# An Antibody Fv Against a Mixed Surface of a Shewanella ABM Domain

A surface that sets carboxylates beside exposed hydrophobic side chains poses two chemical problems at once. A binder must replace the water around the charged groups with hydrogen bonds while covering the nonpolar groups with side chains of matching shape. The target here, an ABM domain-containing protein from Shewanella, presents such a surface across its helices and strands.

Nothing was measured in an experiment: all structures and effects on binding are computed predictions.

Target sequence: MGQLWINAGLVTEAGLDTDEVRLALHTLAASTVKEAGCIKFEVLQHQDNPSRFTLWEHWVSSDALSAHFEAEHTLAYLARNLTKVTYIENLTMVTNEEK

Starting antibody Fv: VH: QVQLQESGPGLVAPSQSLSITCTVSGFSLTDYQVNWVRQPPGKGLEWLGMIFTSGNTRYNSALKSRLSISKDNSKSQVFLKMNSLHTDDTARYYCARSDFLSLDYWGQGTTVTVSS VL: DIVLTQSPASLSASVGETVTITCRASGNVPRLLAWYQQKQGKSPQLLVYYANVLADGVPSRFSGSGSGTQYSLKINSLQPDDFGSYYCQHLVGTRTFGGGTKLEIK

Backbone model:
């Protein structure tokens, strides 16, 4: 009902090993998909620039996002300073119905 | 367009209770959280508390014993109640929409003066 | 409860200058930090969220940075409309504000 679709861009911080960042993001995703409010949390790596990642997310509500950013696995990832966010986009599903 | 508007009593006596209503439009209270923030004259912003989409609340720990936040989703209204007013509670009171990243839309605020 | 300390409390600068305002947290707030601008007599307006992402419509001369316990807002090439007060806010648990920084024309 108040579901959220999120697209976010990440870039590996300067001087860090992209393979280690990829593994850390994989671990984050594995934990995140277990959150009760998480419908989808996918991490995609850019073919043209492997230091860049795209997050594709679907959440049951903004409360679920709040819970996600207070979760231990999320805070642990963020504390490592592995990636910088380049954008965050809130999205709506394209349908034939006005809503 | 997203709008929030506060409506309060203006002048209240000490020891009485304050009630302020935040009326929202352009979004649903089932989709977004709402926060209350106050600003005493010439001073900074003070976060008072919030209400989640679920109806759960969270409060500034220093003020928690005196605060109550509730909402009516069908009327698009959020309510702030503060008991046992002091003159120090004189401030401009704002409601603001949030998700988890920021307070992205703010009302104009309403001034409450606590004076005998 | 995490306390945010802004510095400086006030700052005078001329149009065209570059200024930096800092926000120090008493505990880790891993990039869940926002910046707001408040002009005299007006409601606050969001400038930056997630430490470094500009809100829609905010000029690129504003930039946010930082992680952990140290955060900054930088304003390049100050314009007359930039004078006012600036507040940081964390969004970990409670949602406290820093004490504010008043930016005045020199």
């Amino acid at each position: 009902m108040g579901q959220l679709w999120i697209n976010a861009g990440l870039v590996t911080e300067a001087g860090l090993d992209t393979d280690e960042v990829r593994l850390a993001l994989h671990t984050l995703a594995a934990s995140t998909v277990k959150e009760a409010g998480c419908i989808k949390f996918e991490v995609l790596q850019h073919q043209d620039n492997p230091s860049r990642f795209t997050l594709w997310e679907h959440w049951v509500s903004s409360d679920a996002l709040s819970a996600h950013f207070e979760a231990e696995h999320t805070l642990a990832y963020l504390a490592r300073n592995l990636t910088k966010v380049t954008y965050i986009e809130n999205l709506t599903m394209v349908t034939n119905e006005e809503k | 367009q997203v709008q929030l508007q506060e409506s309060g009593p203006g002048l209240v006596a000490p020891s009485q209770s304050l009630s302020i209503t935040c009326t929202v439009s352009g979004f649903s209270l089932t989709d977004y959280q709402v926060n209350w923030v106050r600003q005493p004259p010439g001073k900074g912003l003070e976060w008072l508390g919030m209400i989640f989409t679920s109806g759960n609340t969270r409060y500034n720990s220093a003020l928690k014993s005196r605060l109550s936040i509730s909402k009516d989703n069908s009327k698009s209204q959020v309510f702030l109640k503060m008991n046992s007013l002091h003159t120090d509670d004189t401030a401009r009171y704002y409601c603001a929409r949030s998700d988890f990243l920021s307070l992205d839309y703010w009302g104009q605020g309403t001034t409450v003066t606590v004076s005998s | 409860d995490i306390v945010l300390t802004q510095s400086p409390a006030s700052l005078s600068a001329s149009v065209g200058e570059t200024v930096t305002i800092t926000c120090r947290a008493s505990g880790n707030v891993p990039r869940l930090l926002a910046w707001y601008q408040q002009k005299q007599g007006k409601s606050p307006q969001l400038l930056v969220y997630y430490a470094n992402v500009l809100a829609d419509g905010v000029p690129s001369r504003f930039s946010g940075s930082g992680s952990g316990t140290q955060y900054s807002l930088k304003i390049n090439s100050l314009q007359p409309d930039d004078f006012g007060s600036y507040y940081c806010q964390h969004l970990v648990g409670t949602r406290t504000f820093g004490g504010g920084t008043k930016l005045e024309i020199k």

Binder residues are marked HC (heavy chain) or LC (light chain), and unmarked residues belong to the target. Numbering is sequential along each chain and follows no antibody scheme. Each mutant is made from the best design so far and compared with it.

## Around Phe69 and Ile88

LC Leu32Tyr, in CDR-L1, is predicted to impair binding. The leucine rests against Phe69, whereas the tyrosine also reaches Leu75 and Leu78 and hydrogen bonds to the Phe69 backbone. These added contacts do not explain the loss, though a rigid ring may be costly to accommodate here.

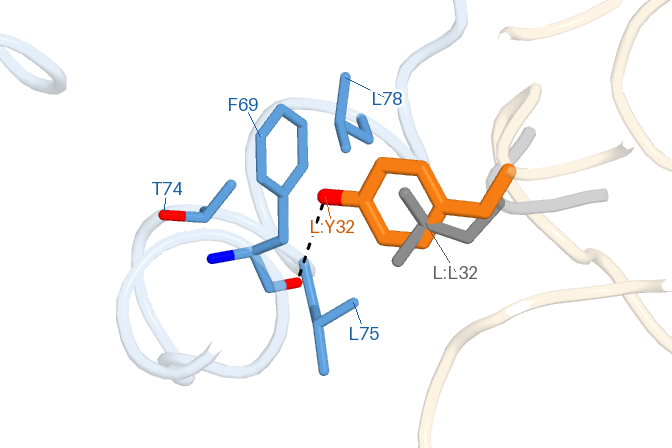
LC Leu32Tyr beside Phe69, Leu75 and Leu78, with the old side chain gray, the new one orange and target residues blue. Only one of the repeated predictions is pictured each time, with dashes for its possible hydrogen bonds; some don't hold up in repeat predictions, and the text doesn't count them.

Together, HC Asp31Thr in CDR-H1 and LC Leu32Asn are predicted to be tolerated, but are not kept. The threonine loses a hydrogen bond to the Gly2 backbone while still lying against that residue. The asparagine largely withdraws from Phe69, perhaps offset by new contacts from LC Tyr50 to that ring and from LC Arg95 to Ser66.

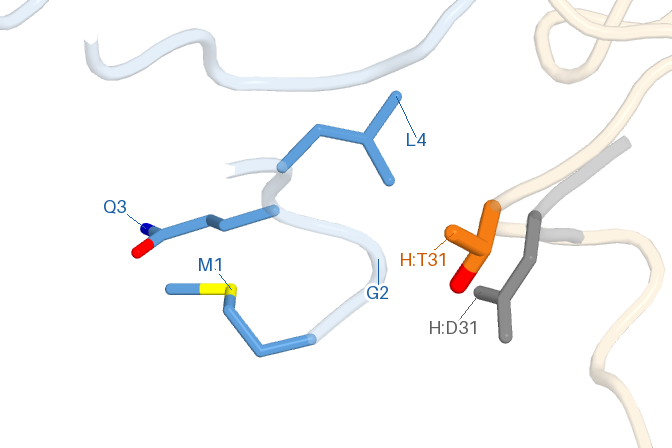
HC Asp31Thr near the target's Met1, Gly2, Gln3 and Leu4.

LC Tyr49Trp in the framework, combined with LC Arg95His in CDR-L3, ranks about the same and is set aside. Either aromatic ring covers Ile88, and the histidine gives up only a glancing contact with Ser66.

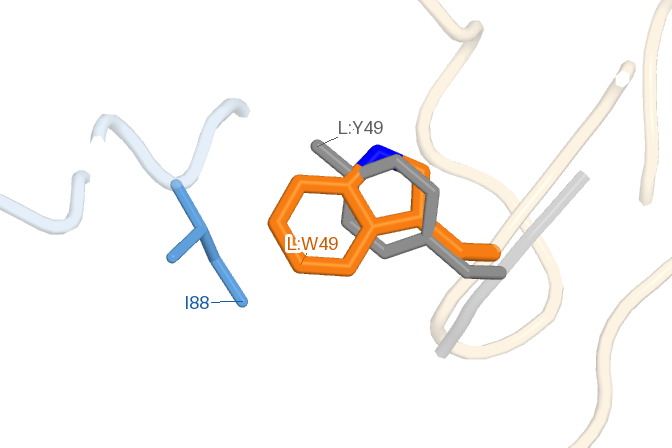
LC Tyr49Trp beside the target's Ile88.

HC Leu101Ile, in CDR-H3, is predicted to be advantageous and is carried forward. The leucine only grazes Ile88, the isoleucine has no consistent partner in this model, and the backbone of LC Gly93 loses its hydrogen bond to Glu70. The contacts do not account for the gain; branching nearer the backbone may favor a useful loop shape.

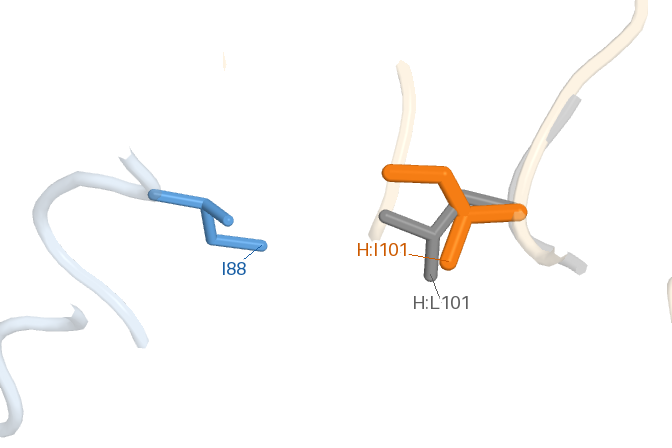
HC Leu101Ile near the target's Ile88.

## The heavy chain loops and the Asp63 helix

HC Phe100Leu, also in CDR-H3, ranks worse. The phenylalanine lies against Ile6, Leu65, Ser66 and Phe69, while the leucine retains only Leu65 and Phe69. Poorer filling of this largely nonpolar patch probably outweighs a new hydrogen bond from HC Gln33 to the Ser62 backbone.

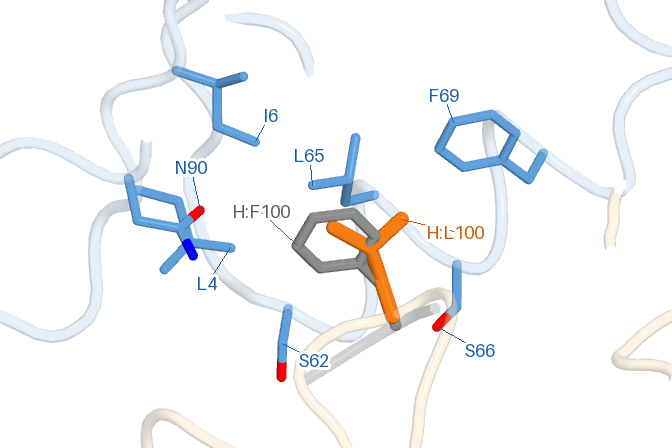
HC Phe100Leu among the target's Ile6, Leu65, Ser66 and Phe69.

HC Gln33Arg, in CDR-H1, is predicted to be severely damaging. The glutamine hydrogen bonds to both Asp63 and Ser66, but the mutant cannot be placed reliably on the target. Although arginine complements a carboxylate in charge, it may be too long for a site that suits a neutral amide.

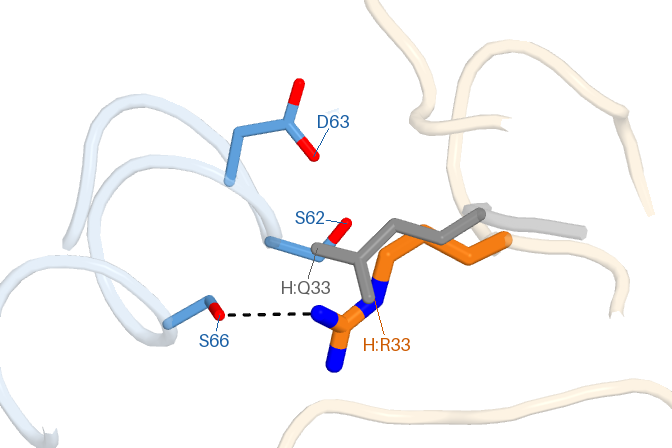
HC Gln33Arg near the target's Ser62, Asp63 and Ser66.

The mutant carrying HC Thr53Ile, in CDR-H2, and LC Arg95Glu ranks far worse. No trustworthy complex emerges, so any explanation rests on the old contacts. The threonine holds Asp63 through both backbone and hydroxyl, and isoleucine lacks that hydroxyl. The glutamate meanwhile brings negative charge toward an acidic helix. Either mutation could be responsible.

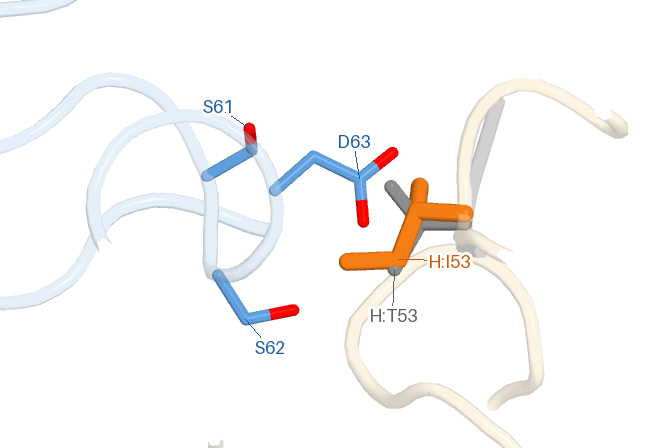
HC Thr53Ile near Ser61, Ser62 and Asp63, with the mutant laid onto the earlier design's pose.

On its own, HC Asp31Thr is predicted to be tolerated, and the best design so far stands. Packing against Gly2 replaces the hydrogen bond to it, and the Ser62 backbone gains bonds to HC Thr31 and HC Gln33. The exchange appears even, suggesting that this position needs no negative charge.

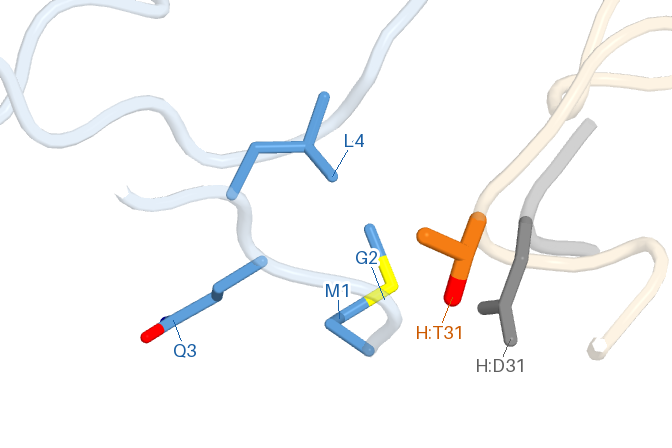
HC Asp31Thr beside the target's N-terminal residues, Met1 to Leu4.

## The light chain loops and the helical face

Pairing LC Leu32Phe with LC Val53Ala, in CDR-L2, is predicted to impair binding greatly. The phenylalanine meets Phe69 and Leu78, as the leucine does in the best design so far, while the alanine loses Val85 and only brushes Thr86. New contacts to Ile88 from HC Phe100 and LC Tyr49 do not make up the difference. Ring bulk, lost nonpolar cover or both may be at fault.

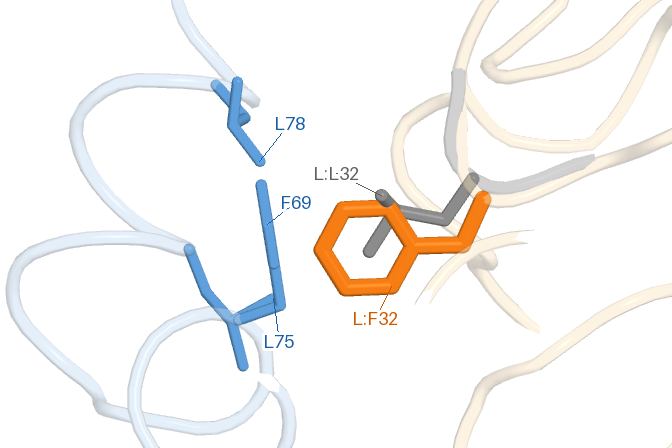
LC Leu32Phe beside the target's Phe69, Leu75 and Leu78.

LC Arg95Thr is predicted to be damaging. The arginine makes only marginal contact with Ser66 and the threonine has no stable partner, which explains little. Since histidine is tolerated in an earlier pair, a full positive charge seems unnecessary; a short, branched residue may instead support the loops less well.

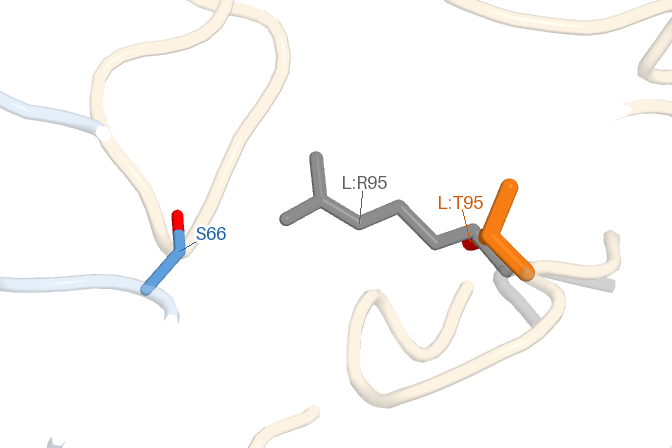
LC Arg95Thr near the target's Ser66.

LC Pro30Tyr, in CDR-L1, is predicted to improve binding greatly and joins HC Leu101Ile in the best design so far. At this stage the proline touches only Leu78, whereas the tyrosine spreads across Leu75, Leu78 and Ala79. Its flat ring plausibly shields this hydrophobic stretch of helix from water, more than repaying the contact that LC Leu32 loses with Leu78.

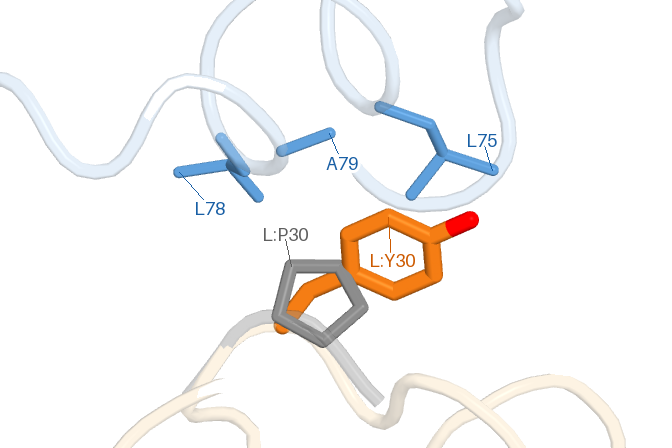
LC Pro30Tyr against the target's Leu75, Leu78 and Ala79.

## The flanks of the interface

HC Thr53His with LC Arg31Asp, in CDR-L1, ranks far worse. The histidine keeps hydrogen bonds to Asp63 and adds one to Ser61. The aspartate forms a salt bridge with Lys84, which the arginine only skims, and the backbone of LC Gly66 also bonds to that lysine. These contacts leave the loss unexplained, and neither mutation is isolated. In general, new polar pairs need not repay the cost of shedding water.

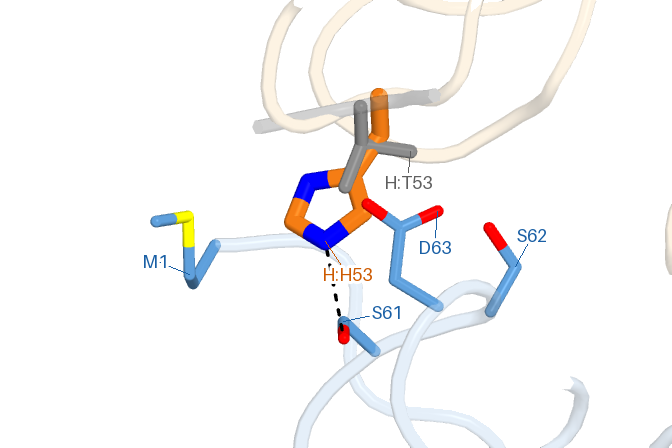
HC Thr53His beside the target's Ser61, Ser62 and Asp63.

LC Tyr30Trp is predicted to be strongly damaging. Tryptophan covers the same Leu75, Leu78 and Ala79, and LC Tyr49 gains a hydrogen bond to the Ile88 backbone, so no missing partner accounts for the result. The larger indole may simply fit this helix less well than a phenol ring.

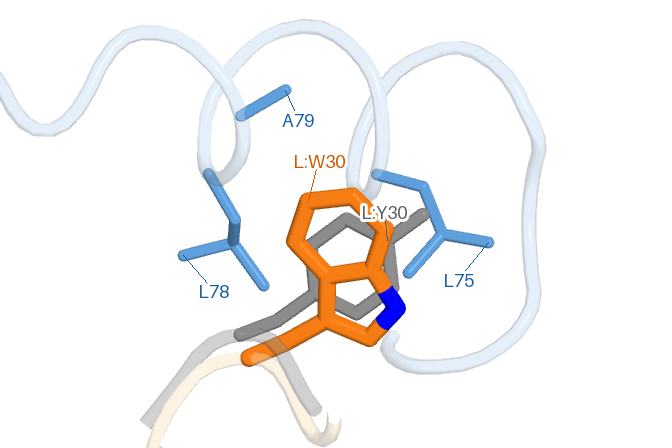
LC Tyr30Trp against the target's Leu75, Leu78 and Ala79.

## The strands and the patch beside Leu65

LC Asn52Arg, in CDR-L2, is predicted to impair binding sharply. Both residues lie against Lys84 and hydrogen bond to the Val85 backbone, and LC Tyr49 again gains its bond to Ile88. With the contacts preserved, a likely cause is repulsion between the arginine and Lys84.

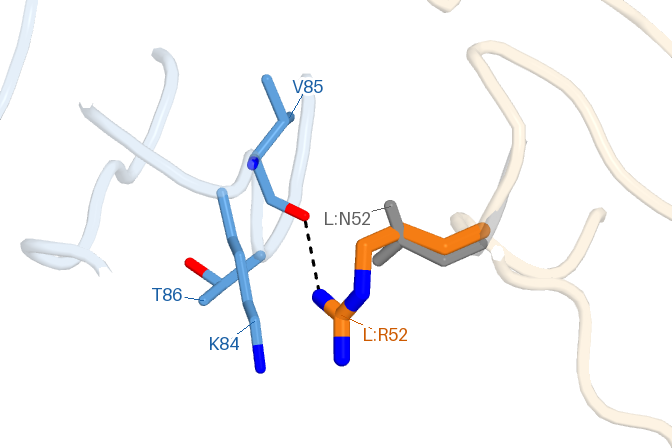
LC Asn52Arg beside the target's Lys84, Val85 and Thr86.

In CDR-H3, HC Asp99Asn and HC Phe100Leu together rank better, and both are carried forward. The aspartate only brushes Ser62, Ser66 and Asn90, whereas the asparagine hydrogen bonds to Asn90 and removes a negative charge near the acidic helix. The leucine keeps Leu65 and trades Ser66 and Phe69 for Ile88. Because HC Phe100Leu alone ranks worse in an earlier background, its value seems to depend on its surroundings. HC Asp99Asn is never tested alone, so the gain belongs to the pair.

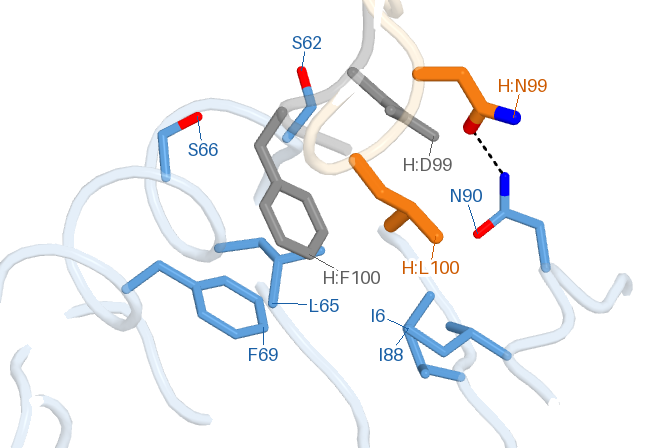
HC Asp99Asn and HC Phe100Leu among the target's Leu65, Ser66, Phe69, Ile88 and Asn90.

HC Phe52Tyr, in CDR-H2, plus LC Val53Leu is predicted to be tolerated, and neither is retained. Both rings rest on Asp63, with no new bond from the hydroxyl to the target. The leucine extends from Val85 to Thr86, Tyr87 and Ile88, yet the pair shows no net benefit from this wider coverage.

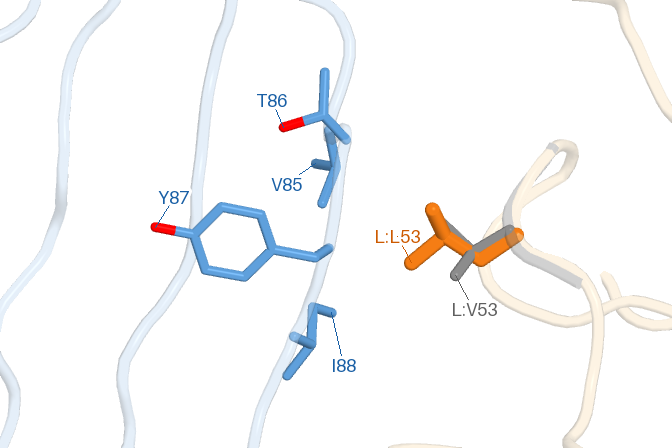
LC Val53Leu along the target's Val85, Thr86, Tyr87 and Ile88.

Combining HC Leu100Gln with LC Tyr30Trp is predicted to be severely damaging, and the model finds no dependable bound arrangement. The glutamine puts a polar amide where leucine meets Leu65 and Ile88, which is plausibly unfavorable. However, the tryptophan alone already ranks far worse, so the glutamine's share is unknown.

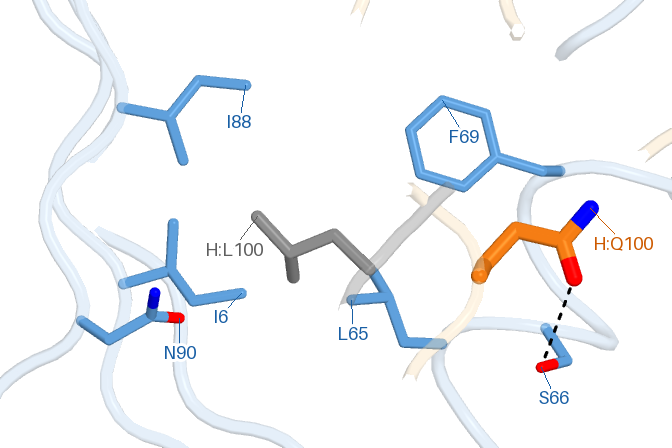
HC Leu100Gln near the target's Ile6, Leu65, Phe69 and Ile88.

## The interface as a whole

The best design overall carries HC Asp99Asn, HC Phe100Leu, HC Leu101Ile and LC Pro30Tyr. It ranks far better than the start, and its interface is predicted with confidence. In this model HC Ile101 lies against Phe69, and LC Arg95 forms a salt bridge with Glu70.

Final sequence: VH: QVQLQESGPGLVAPSQSLSITCTVSGFSLTDYQVNWVRQPPGKGLEWLGMIFTSGNTRYNSALKSRLSISKDNSKSQVFLKMNSLHTDDTARYYCARSNLISLDYWGQGTTVTVSS VL: DIVLTQSPASLSASVGETVTITCRASGNVYRLLAWYQQKQGKSPQLLVYYANVLADGVPSRFSGSGSGTQYSLKINSLQPDDFGSYYCQHLVGTRTFGGGTKLEIK

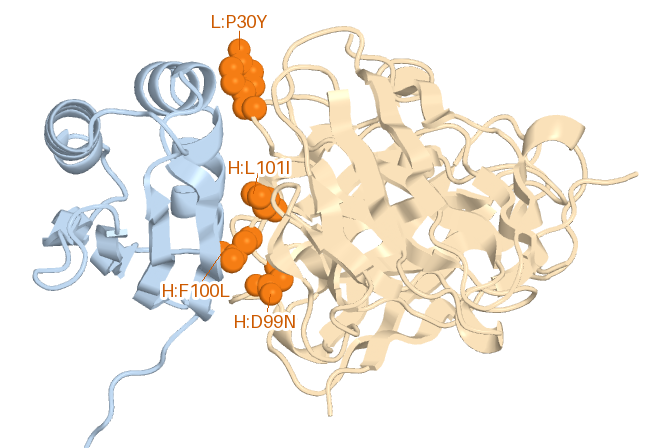
The whole final complex, with the target pale blue, the binder pale orange and side chains that differ from the start as orange spheres.

At the acidic helix, the predictions favor compact, neutral hydrogen bonding groups: HC Gln33, HC Thr53 and HC Ser54 around Asp63. Arginines sit elsewhere, with HC Arg58 and LC Arg95 facing Glu70 and LC Arg31 facing Glu13. Along the strands, the favored design offers amides, LC Asn52 to the Val85 backbone and HC Asn99 to Asn90.

On the nonpolar surface, the clearest predicted preference is for LC Tyr30 over Leu75, Leu78 and Ala79. Aliphatic LC Leu32 and HC Ile101 meet Phe69, while LC Tyr49, LC Tyr50 and LC Val53 cover Ile88 and Val85. HC position 100 is best kept hydrophobic, with leucine favored only in the company of HC Asn99.

The predictions argue against arginine at HC 33 or LC 52, tryptophan at LC 30, threonine at LC 95, and tyrosine, possibly any aromatic ring, at LC 32. They favor side chains matched to each patch in size and charge over those that merely touch more of the target.